Designing an antibody against an archaeal signal recognition particle protein

One arginine stands out at this site: it projects from a target helix and meets acidic side chains from both chains of the starting antibody Fv. The target is the signal recognition particle 19 kDa protein of a Candidatus Bathyarchaeota archaeon. Nothing here rests on measurement; every structure and outcome is computed.

Target sequence: MKLKNRVIVWLVYLDSKRSRRSGRRLPRDIAVDNPKLEELIEAAKKLNLNPEAYPNKAYPRSWWDETGYIIVDKKWPKQELLKKLAEEIAKIRIDKSKMISR

Starting design: VH: EVKLHQSGAELVNPGASVKISCKAPGYTFTDNFTEWVKQRPGHGLEWIGEIDRNVDFTNYNEKFKDKATFTADTSSNTAYMQLSSLTSDDSAVYYCAKNDLIYWGQGTTVTVSS VL: DIELTQSPSSMYASLGERVTITCKASQDIKKRVNWFQQKPGKSPKTLIYHATRLLDGVPSRFSGSGSGQDYSLIISSLEFEDMGIYYCLQDHGDYVTFGGGTKLELK

Predicted structure:
């Protein structure tokens, strides 16, 4: 079954601590250190991607770890979509850091 | 069980290109990988790389990044590997595989004429 | 690259014998090991995945064990159809690498 105009984004795609074989789909310097599914959901909402979250799913190559995935609108080419999600998580982390220091 | 069918044997001239096909089961949410392996007599097995069709991601073994190009056609559920600038060193059996190299195709023999 | 050293490179064994083939990785590969058999002129046939999991349809005389850097394939009682070349592979890192193979022949 094919997703019409939707893309599965596994949390592990964005994880800088993972090898390419274990799920990483971005260069390490663009990827996110220890990403959380909640951060990915928030990033997707801020980018208006209409996320649907699936938190109790394990990426096939890491079946022991239920990191989850989201399904989002394909607003950009797939690799650009991943980059924008990772960048938005970084922005969210910075914004939360500023709020705490206040 | 996954059944992989590869295109037939190829006899090609040096300097030419060849495109090997691998037909896999239909796309699913979680299983989009096709992997490629080279086997030469007496040289063992070498992983060429993989394509993840879900996010259009390719991961090439550095040895093969200028030799192999992966593509996929989702409408026909077929993955392709093109080998370019063929030399005698490219004469080998090439396998596609799926599910982290659990399921293997039947192999495609490429022979580069001397 | 993660190197896999298979031992022995070849061996002779009798029918009914217990056979053990080893695969040593150059680093911890977190049980990301497959074992497969290849007969002459045939494609690889996976036996064991994730170090210990027997693929459906593979005879129960095959088993896998190990962790960290050290892994084994075991044939509890050798059958005639078990002749061939056995390989390990690892997929822990960015690349997949293979052991050098173990040729198993009847005594």
């Amino acid at each position: 079954m094919k997703l019409k105009n939707r893309v599965i984004v596994w949390l592990v795609y964005l994880d800088s601590k993972r090898s390419r074989r274990s799920g990483r789909r971005l260069p390490r310097d663009i990827a996110v250190d220890n990403p959380k599914l909640e951060e990915l959901i928030e990033a997707a909402k801020k980018l208006n991607l209409n996320p649907e979250a699936y938190p109790n799913k394990a990426y096939p190559r890491s079946w022991w770890d239920e990191t989850g995935y989201i399904i989002v609108d394909k607003k950009w080419p797939k690799q650009e979509l991943l980059k924008k999600l990772a960048e938005e998580i970084a922005k969210i982390r910075i914004d939360k850091s500023k709020m705490i220091s206040r | 069980e996954v059944k992989l069918h590869q295109s037939g044997a190829e006899l090609v001239n040096p300097g030419a290109s060849v495109k090997i096909s691998c037909k896999a089961p239909g796309y699913t949410f979680t299983d989009n990988f096709t992997e490629w392996v080279k086997q030469r007599p007496g040289h063992g097995l070498e992983w060429i790389g993989e394509i993840d069709r879900n996010v259009d991601f390719t991961n090439y073994n550095e040895k093969f990044k200028d030799k192999a190009t992966f593509t996929a056609d989702t409408s026909s559920n077929t993955a392709y590997m093109q080998l370019s600038s063929l030399t005698s060193d490219d004469s080998a059996v090439y396998y596609c595989a799926k599910n982290d190299l659990i399921y293997w195709g039947q192999g495609t023999t490429v022979t580069v004429s001397s | 690259d993660i190197e896999l050293t298979q031992s022995p490179s070849s061996m002779y064994a009798s029918l009914g014998e217990r056979v053990t083939i080893t695969c040593k990785a150059s680093q911890d590969i977190k049980k990301r090991v497959n074992w497969f058999q290849q007969k002459p002129g045939k494609s690889p046939k996976t036996l064991i995945y994730h170090a210990t999991r027997l693929l459906d349809g593979v005879p129960s005389r095959f088993s896998g064990s190990g962790s960290g850097q050290d892994y084994s394939l075991i044939i509890s009682s050798l059958e005639f159809e078990d002749m061939g070349i056995y390989y390990c592979l690892q997929d822990h890192g960015d690349y997949v690498t293979f052991g050098g193979g173990t040729k198993l022949e009847l005594k």

Numbering runs sequentially along each chain, without an antibody scheme. Antibody residues are marked heavy or light; unmarked residues, such as that arginine, R21, belong to the target. Each candidate is made from the best design so far.

What happens with the replacements heavy F57R in CDR-H2 and light D91H in CDR-L3?

Prediction: The candidate is a poorer predicted binder. Heavy F57 lay against R20 and R25, and light D91 formed a salt bridge with R21. The new complex cannot be placed reliably, so repulsion from these arginines is only a possible cause.

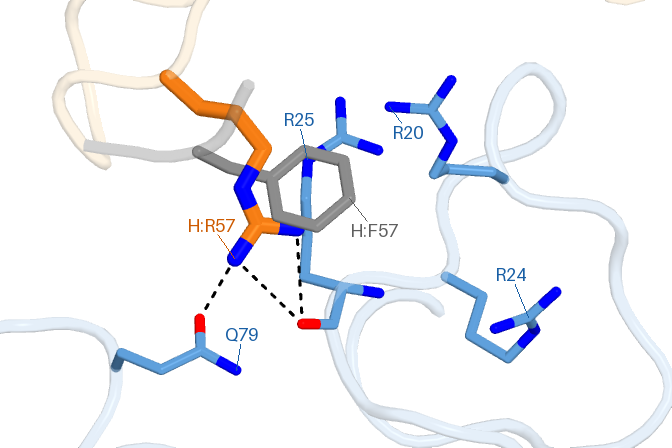
Heavy F57R beside R20 and R25, with the old side chain gray, the new one orange and target residues blue. The close-ups each come from a single predicted structure, whose polar contacts are dashed; some don't hold up in repeat predictions, and the text doesn't count them.

How do heavy F29W and heavy F33Y, both in CDR-H1, fare?

Prediction: Predicted binding is about the same, and the starting design stays. The larger tryptophan reaches L3 as well as I8. The tyrosine hydrogen-bonds to R61 but gives up packing against R25 and Y59, so gains and losses may cancel.

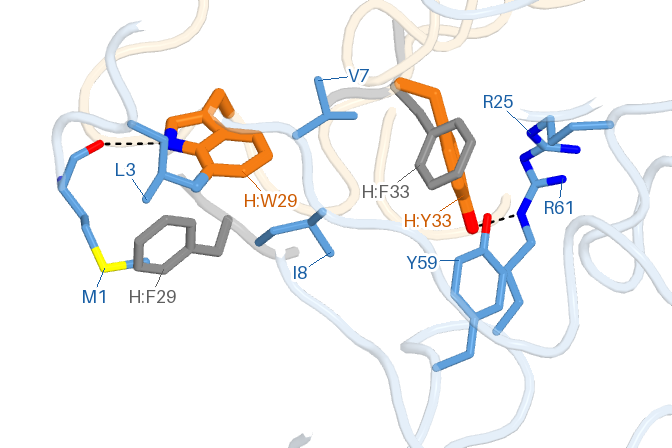
Heavy F29W and heavy F33Y with L3, I8, R25, Y59 and R61.

What about heavy F33E with heavy R53N in CDR-H2?

Prediction: The candidate comes out roughly level and is not kept. Glutamate trades the ring's packing against R25 and Y59 for a salt bridge and a hydrogen bond, respectively. Heavy N53 bonds through its backbone to K78, which the arginine only grazed.

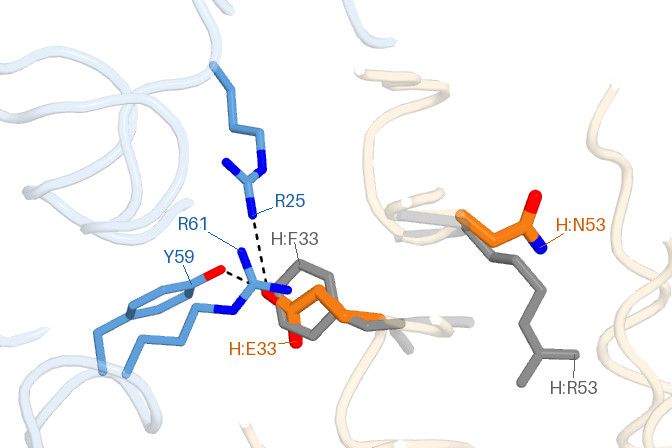
Heavy F33E and heavy R53N with R25, Y59 and R61.

What follows from shrinking CDR-L3 side chains with light D91G and light V96A?

Prediction: Predicted binding is far stronger, making this the best design so far. Light D91 and heavy E50 lose their salt bridges to R21, while alanine still rests against it. Heavy D52 gains a hydrogen bond to Y13, and light R32 meets W64, though it also nears the like-charged R21. Room around R21 may matter more than extra charge pairing, but neither replacement is tested alone.

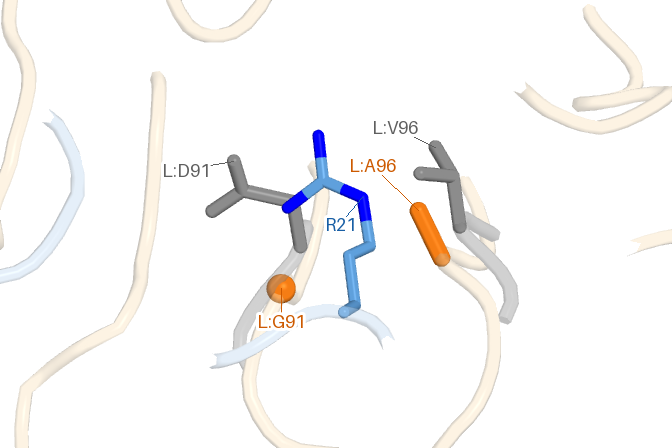
Light D91G and light V96A around R21.

What if heavy N54D, in CDR-H2, accompanies the reversal light G91D?

Prediction: This pair comes out behind in the prediction. Light D91 recovers its salt bridge to R21. Heavy D54 pairs with K78 and still bonds to Y13, but loses the hydrogen bond to the I8 backbone, plausibly because aspartate lacks the amide donor.

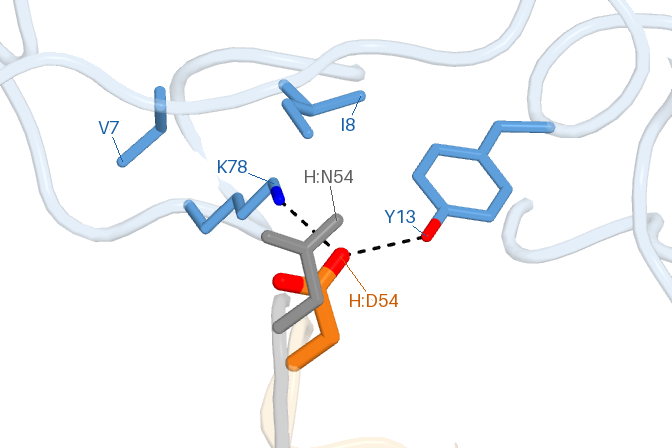
Heavy N54D with I8, Y13 and K78.

How does the design respond to heavy E35S in CDR-H1 and light R32Y in CDR-L1?

Prediction: Predicted binding hardly changes, and neither is kept. Serine abandons salt bridges to R21 and R61. Tyrosine removes a positive charge near R21 and bonds to the R61 backbone, while heavy E50 pairs with R21 again, perhaps compensating.

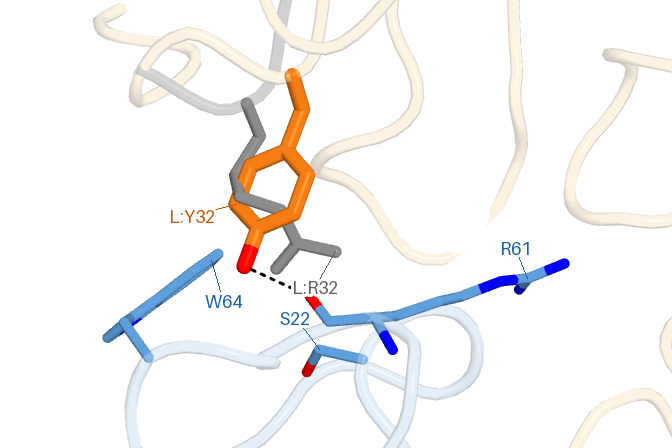
Light R32Y with S22, R61 and W64.

What do heavy D100T in CDR-H3 and light D94T in CDR-L3 do?

Prediction: They make a far poorer predicted binder. Heavy T100 still touches R61 but cannot form the former salt bridges to R21 and R61. Light T94 loses those to R20 and R24, along with a bond to the R20 backbone. Leaving this basic patch short of acidic partners probably explains the drop.

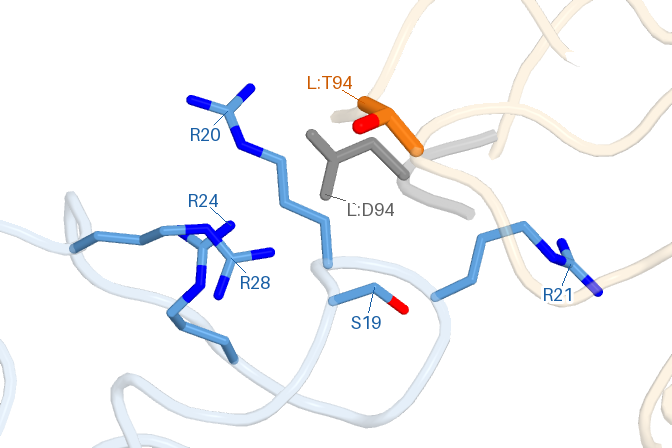
Light D94T with R20, R21 and R24.

Where do heavy F33V and heavy R53S lead?

Prediction: The candidate comes out far ahead in the prediction and becomes the best design so far. Valine only brushes R61, where phenylalanine packed, and serine grazes K78 as arginine did. Heavy D31 now settles against P60, and heavy E50 against R21. The loops may seat better, though these contacts do not fully explain so large a gain.

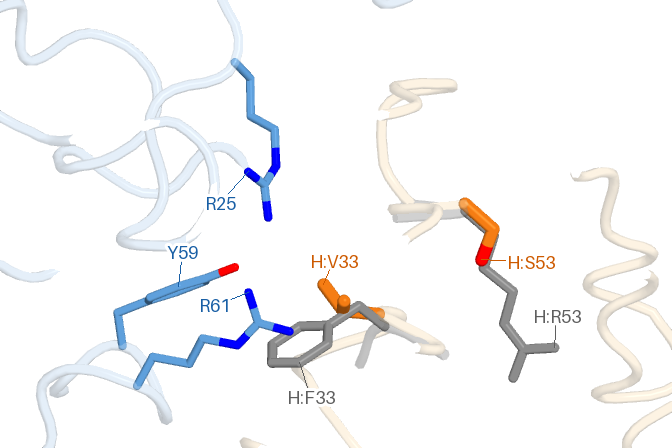
Heavy F33V and heavy R53S with R25, Y59 and R61.

What comes of heavy V33G together with heavy D56L in CDR-H2?

Prediction: Predicted binding is much weaker. Both original residues made only glancing contact; now glycine makes no lasting contact and leucine skims Q79. Despite new packing elsewhere in CDR-H1, heavy D31 leaves P60 and heavy N54 loses its bond to I8, suggesting that the loops shift.

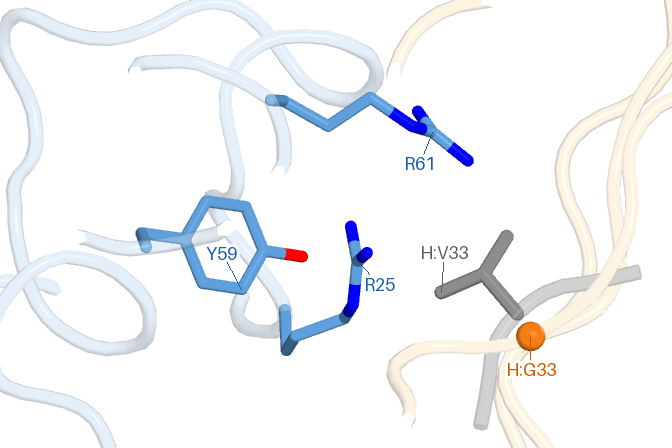
Heavy V33G with R25, Y59 and R61.

How do the polar replacements heavy V33Q and heavy F57S compare?

Prediction: The result is about level, so neither carries forward. Glutamine hydrogen-bonds to R25 and Y59, which valine scarcely reached. Serine exchanges packing against R20 and R25 for a hydrogen bond to R20, and light D94 loses its R20 salt bridge. The new bonds may offset these losses.

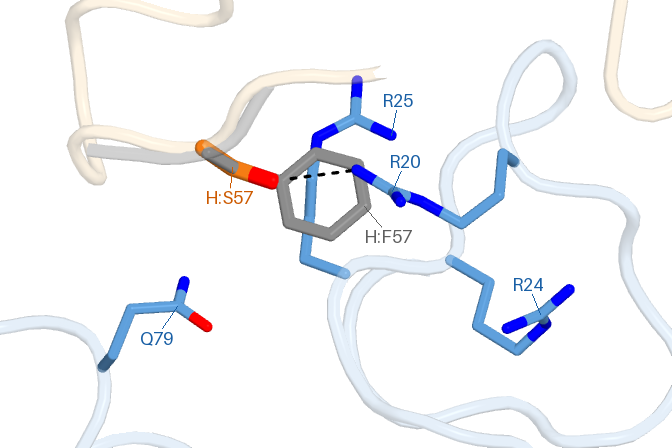
Heavy F57S with R20 and R25.

What is the effect of heavy E50D in CDR-H2 with light G91I?

Prediction: A poorer predicted binder results. The shorter acid loses its salt bridge to R61 and most contact with R21. Isoleucine packs against R21, but heavy W47 in the framework no longer does, so the added bulk may displace that arginine.

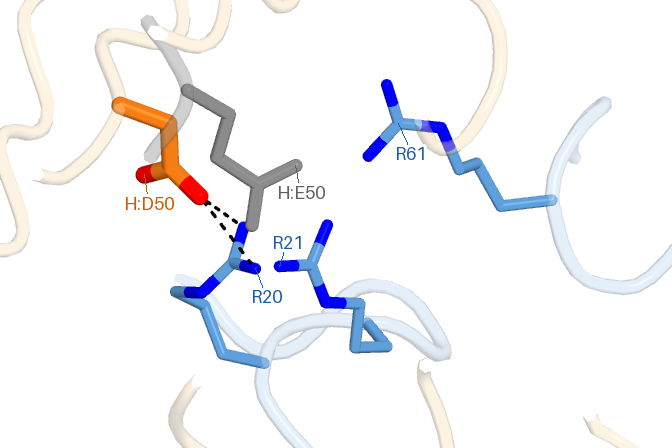
Heavy E50D with R21 and R61.

And heavy N54Y with heavy N99I in CDR-H3?

Prediction: The pair falls far behind in the prediction. Tyrosine lies against I8 but loses asparagine's hydrogen bonds to Y13 and the I8 backbone. Heavy position 99 only skims P60 either way, making those lost bonds the likelier cause.

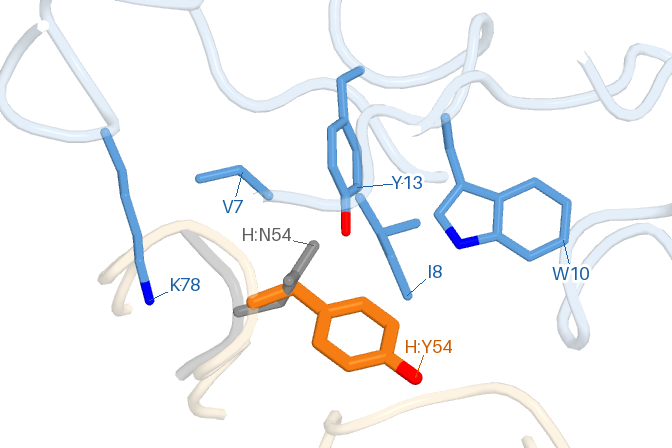
Heavy N54Y with I8, Y13 and K78.

What do leucines bring, as heavy D31L in CDR-H1 and heavy F57L?

Prediction: Predicted binding is far weaker. Heavy L31 loses the contact with P60. Heavy L57 keeps R25 but exchanges R20 for Q79, and light D94 loses its R20 salt bridge. A looser hold on P60 and R20 may be responsible.

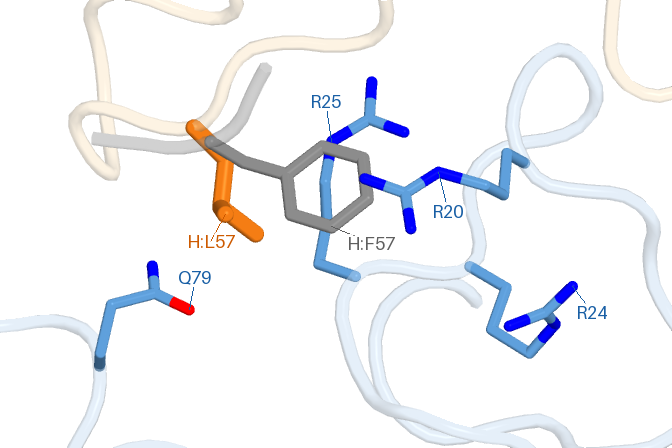
Heavy F57L with R20, R25 and Q79.

What if heavy F57L comes with heavy S53Q instead?

Prediction: This candidate is a poorer predicted binder than the best design so far. Leucine again leaves R20 for Q79, while glutamine, like serine, scarcely meets K78. The repetition casts suspicion on leucine without isolating it.

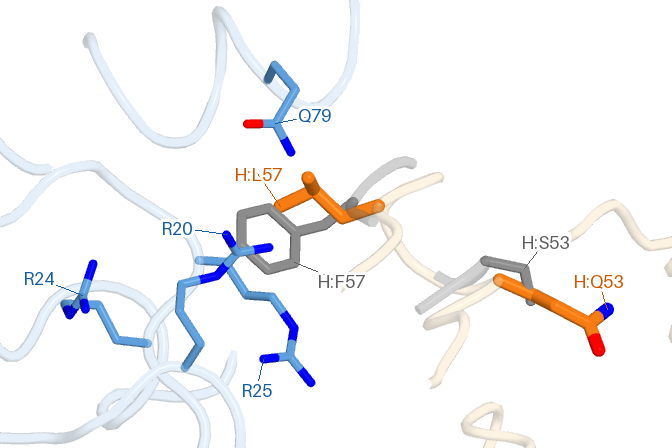
Heavy F57L and heavy S53Q with R20, R25 and Q79.

How do heavy N54W and heavy F57Q perform?

Prediction: They come out far behind in the prediction. Tryptophan packs against I8 and W10 but loses the hydrogen bonds to I8 and Y13. Glutamine bonds to Q79 and the R25 backbone while leaving R20. Heavy V55 loses its hold on Q79 and L82, suggesting a displaced CDR-H2.

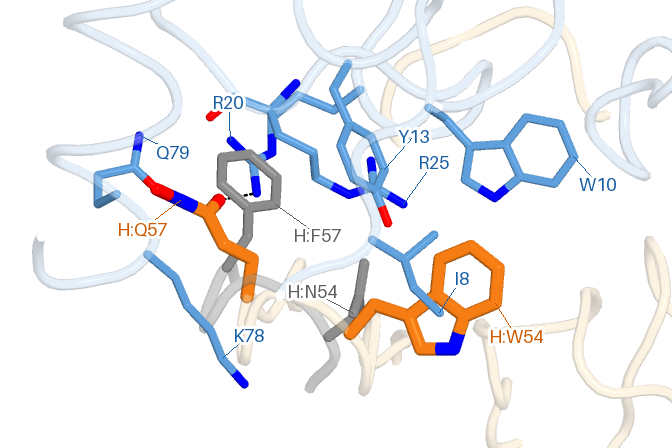
Heavy N54W and heavy F57Q with I8, W10, Y13, R25 and Q79.

What happens with heavy E50L and light G91F?

Prediction: The result is a much poorer predicted binder. Leucine cannot keep the salt bridge to R61, and phenylalanine, for all its size, only brushes R21. Heavy W47 again loses R21, consistent with a disturbed fit around that arginine.

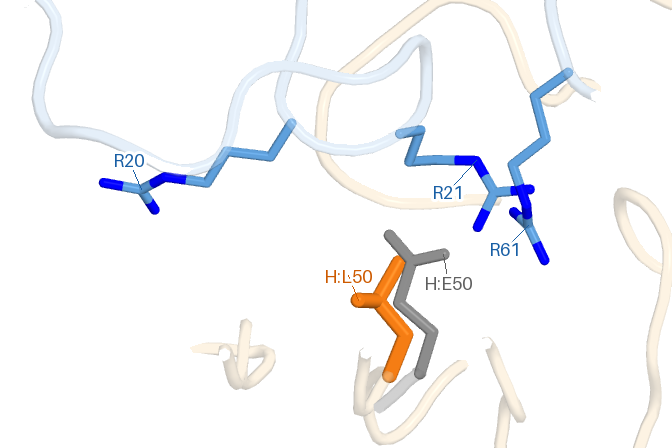
Heavy E50L with R21 and R61.

What do the neighbouring CDR-L3 replacements light H92G and light G93L do?

Prediction: Predicted binding is stronger, and both are kept. Each position retains its backbone hydrogen bond to S19, while heavy E50 regains its salt bridge to R21. Moving the glycine may let the loop adjust, though the local contacts show no cause.

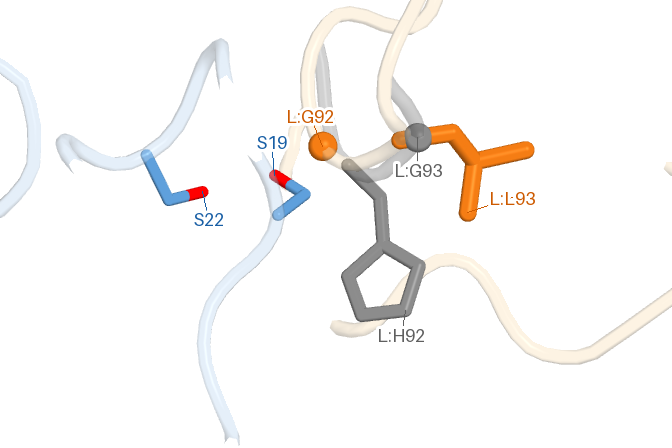
Light H92G and light G93L with S19 and S22.

This last candidate is the best overall, carrying heavy F33V, heavy R53S, light D91G, light H92G, light G93L and light V96A. It is a far better predicted binder than the start, with a confidently modelled interface.

Final design: VH: EVKLHQSGAELVNPGASVKISCKAPGYTFTDNVTEWVKQRPGHGLEWIGEIDSNVDFTNYNEKFKDKATFTADTSSNTAYMQLSSLTSDDSAVYYCAKNDLIYWGQGTTVTVSS VL: DIELTQSPSSMYASLGERVTITCKASQDIKKRVNWFQQKPGKSPKTLIYHATRLLDGVPSRFSGSGSGQDYSLIISSLEFEDMGIYYCLQGGLDYATFGGGTKLELK

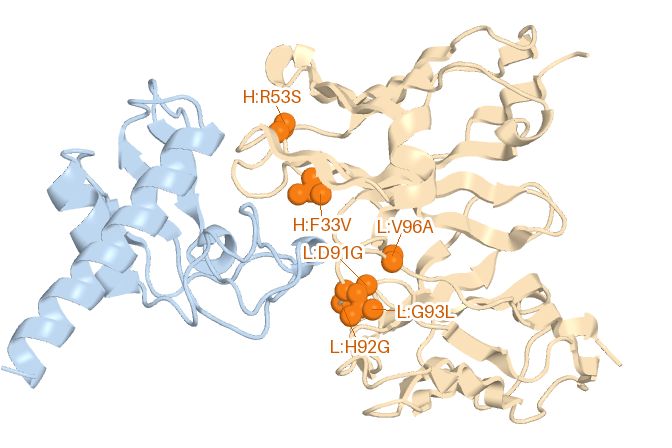
The final complex, with the target pale blue, the antibody pale orange and side chains that differ from the start as orange spheres.

The predictions favor acidic partners for the target's arginines: heavy E35, heavy E50 and heavy D100 around R21 and R61, heavy D52 at R25, and light D94 at R20 and R24. Of these, heavy E35 can give way to serine, at least alongside light R32Y. They also favor space beside R21, with glycine at light 91 and alanine at light 96, and the modest side chains of heavy V33 and heavy S53 together. Light G92 and light L93 hold S19 through the backbone.

In CDR-H2, the favored pattern is a hydrogen-bonding amide at heavy 54, valine at heavy 55 against Y13 and L82, and a side chain at heavy 57 that engages R20, as phenylalanine or serine does. Light R32, light Y49, light H50 and light R53 cover the patch formed by W63 and W64.

Because replacements always come in pairs, the cautions are inferences. The predictions disfavor bulk at light 91, aromatic rings at heavy 54, leucine or arginine at heavy 57, a shorter or nonpolar residue at heavy 50, and removing the acids at heavy 100 and light 94 together.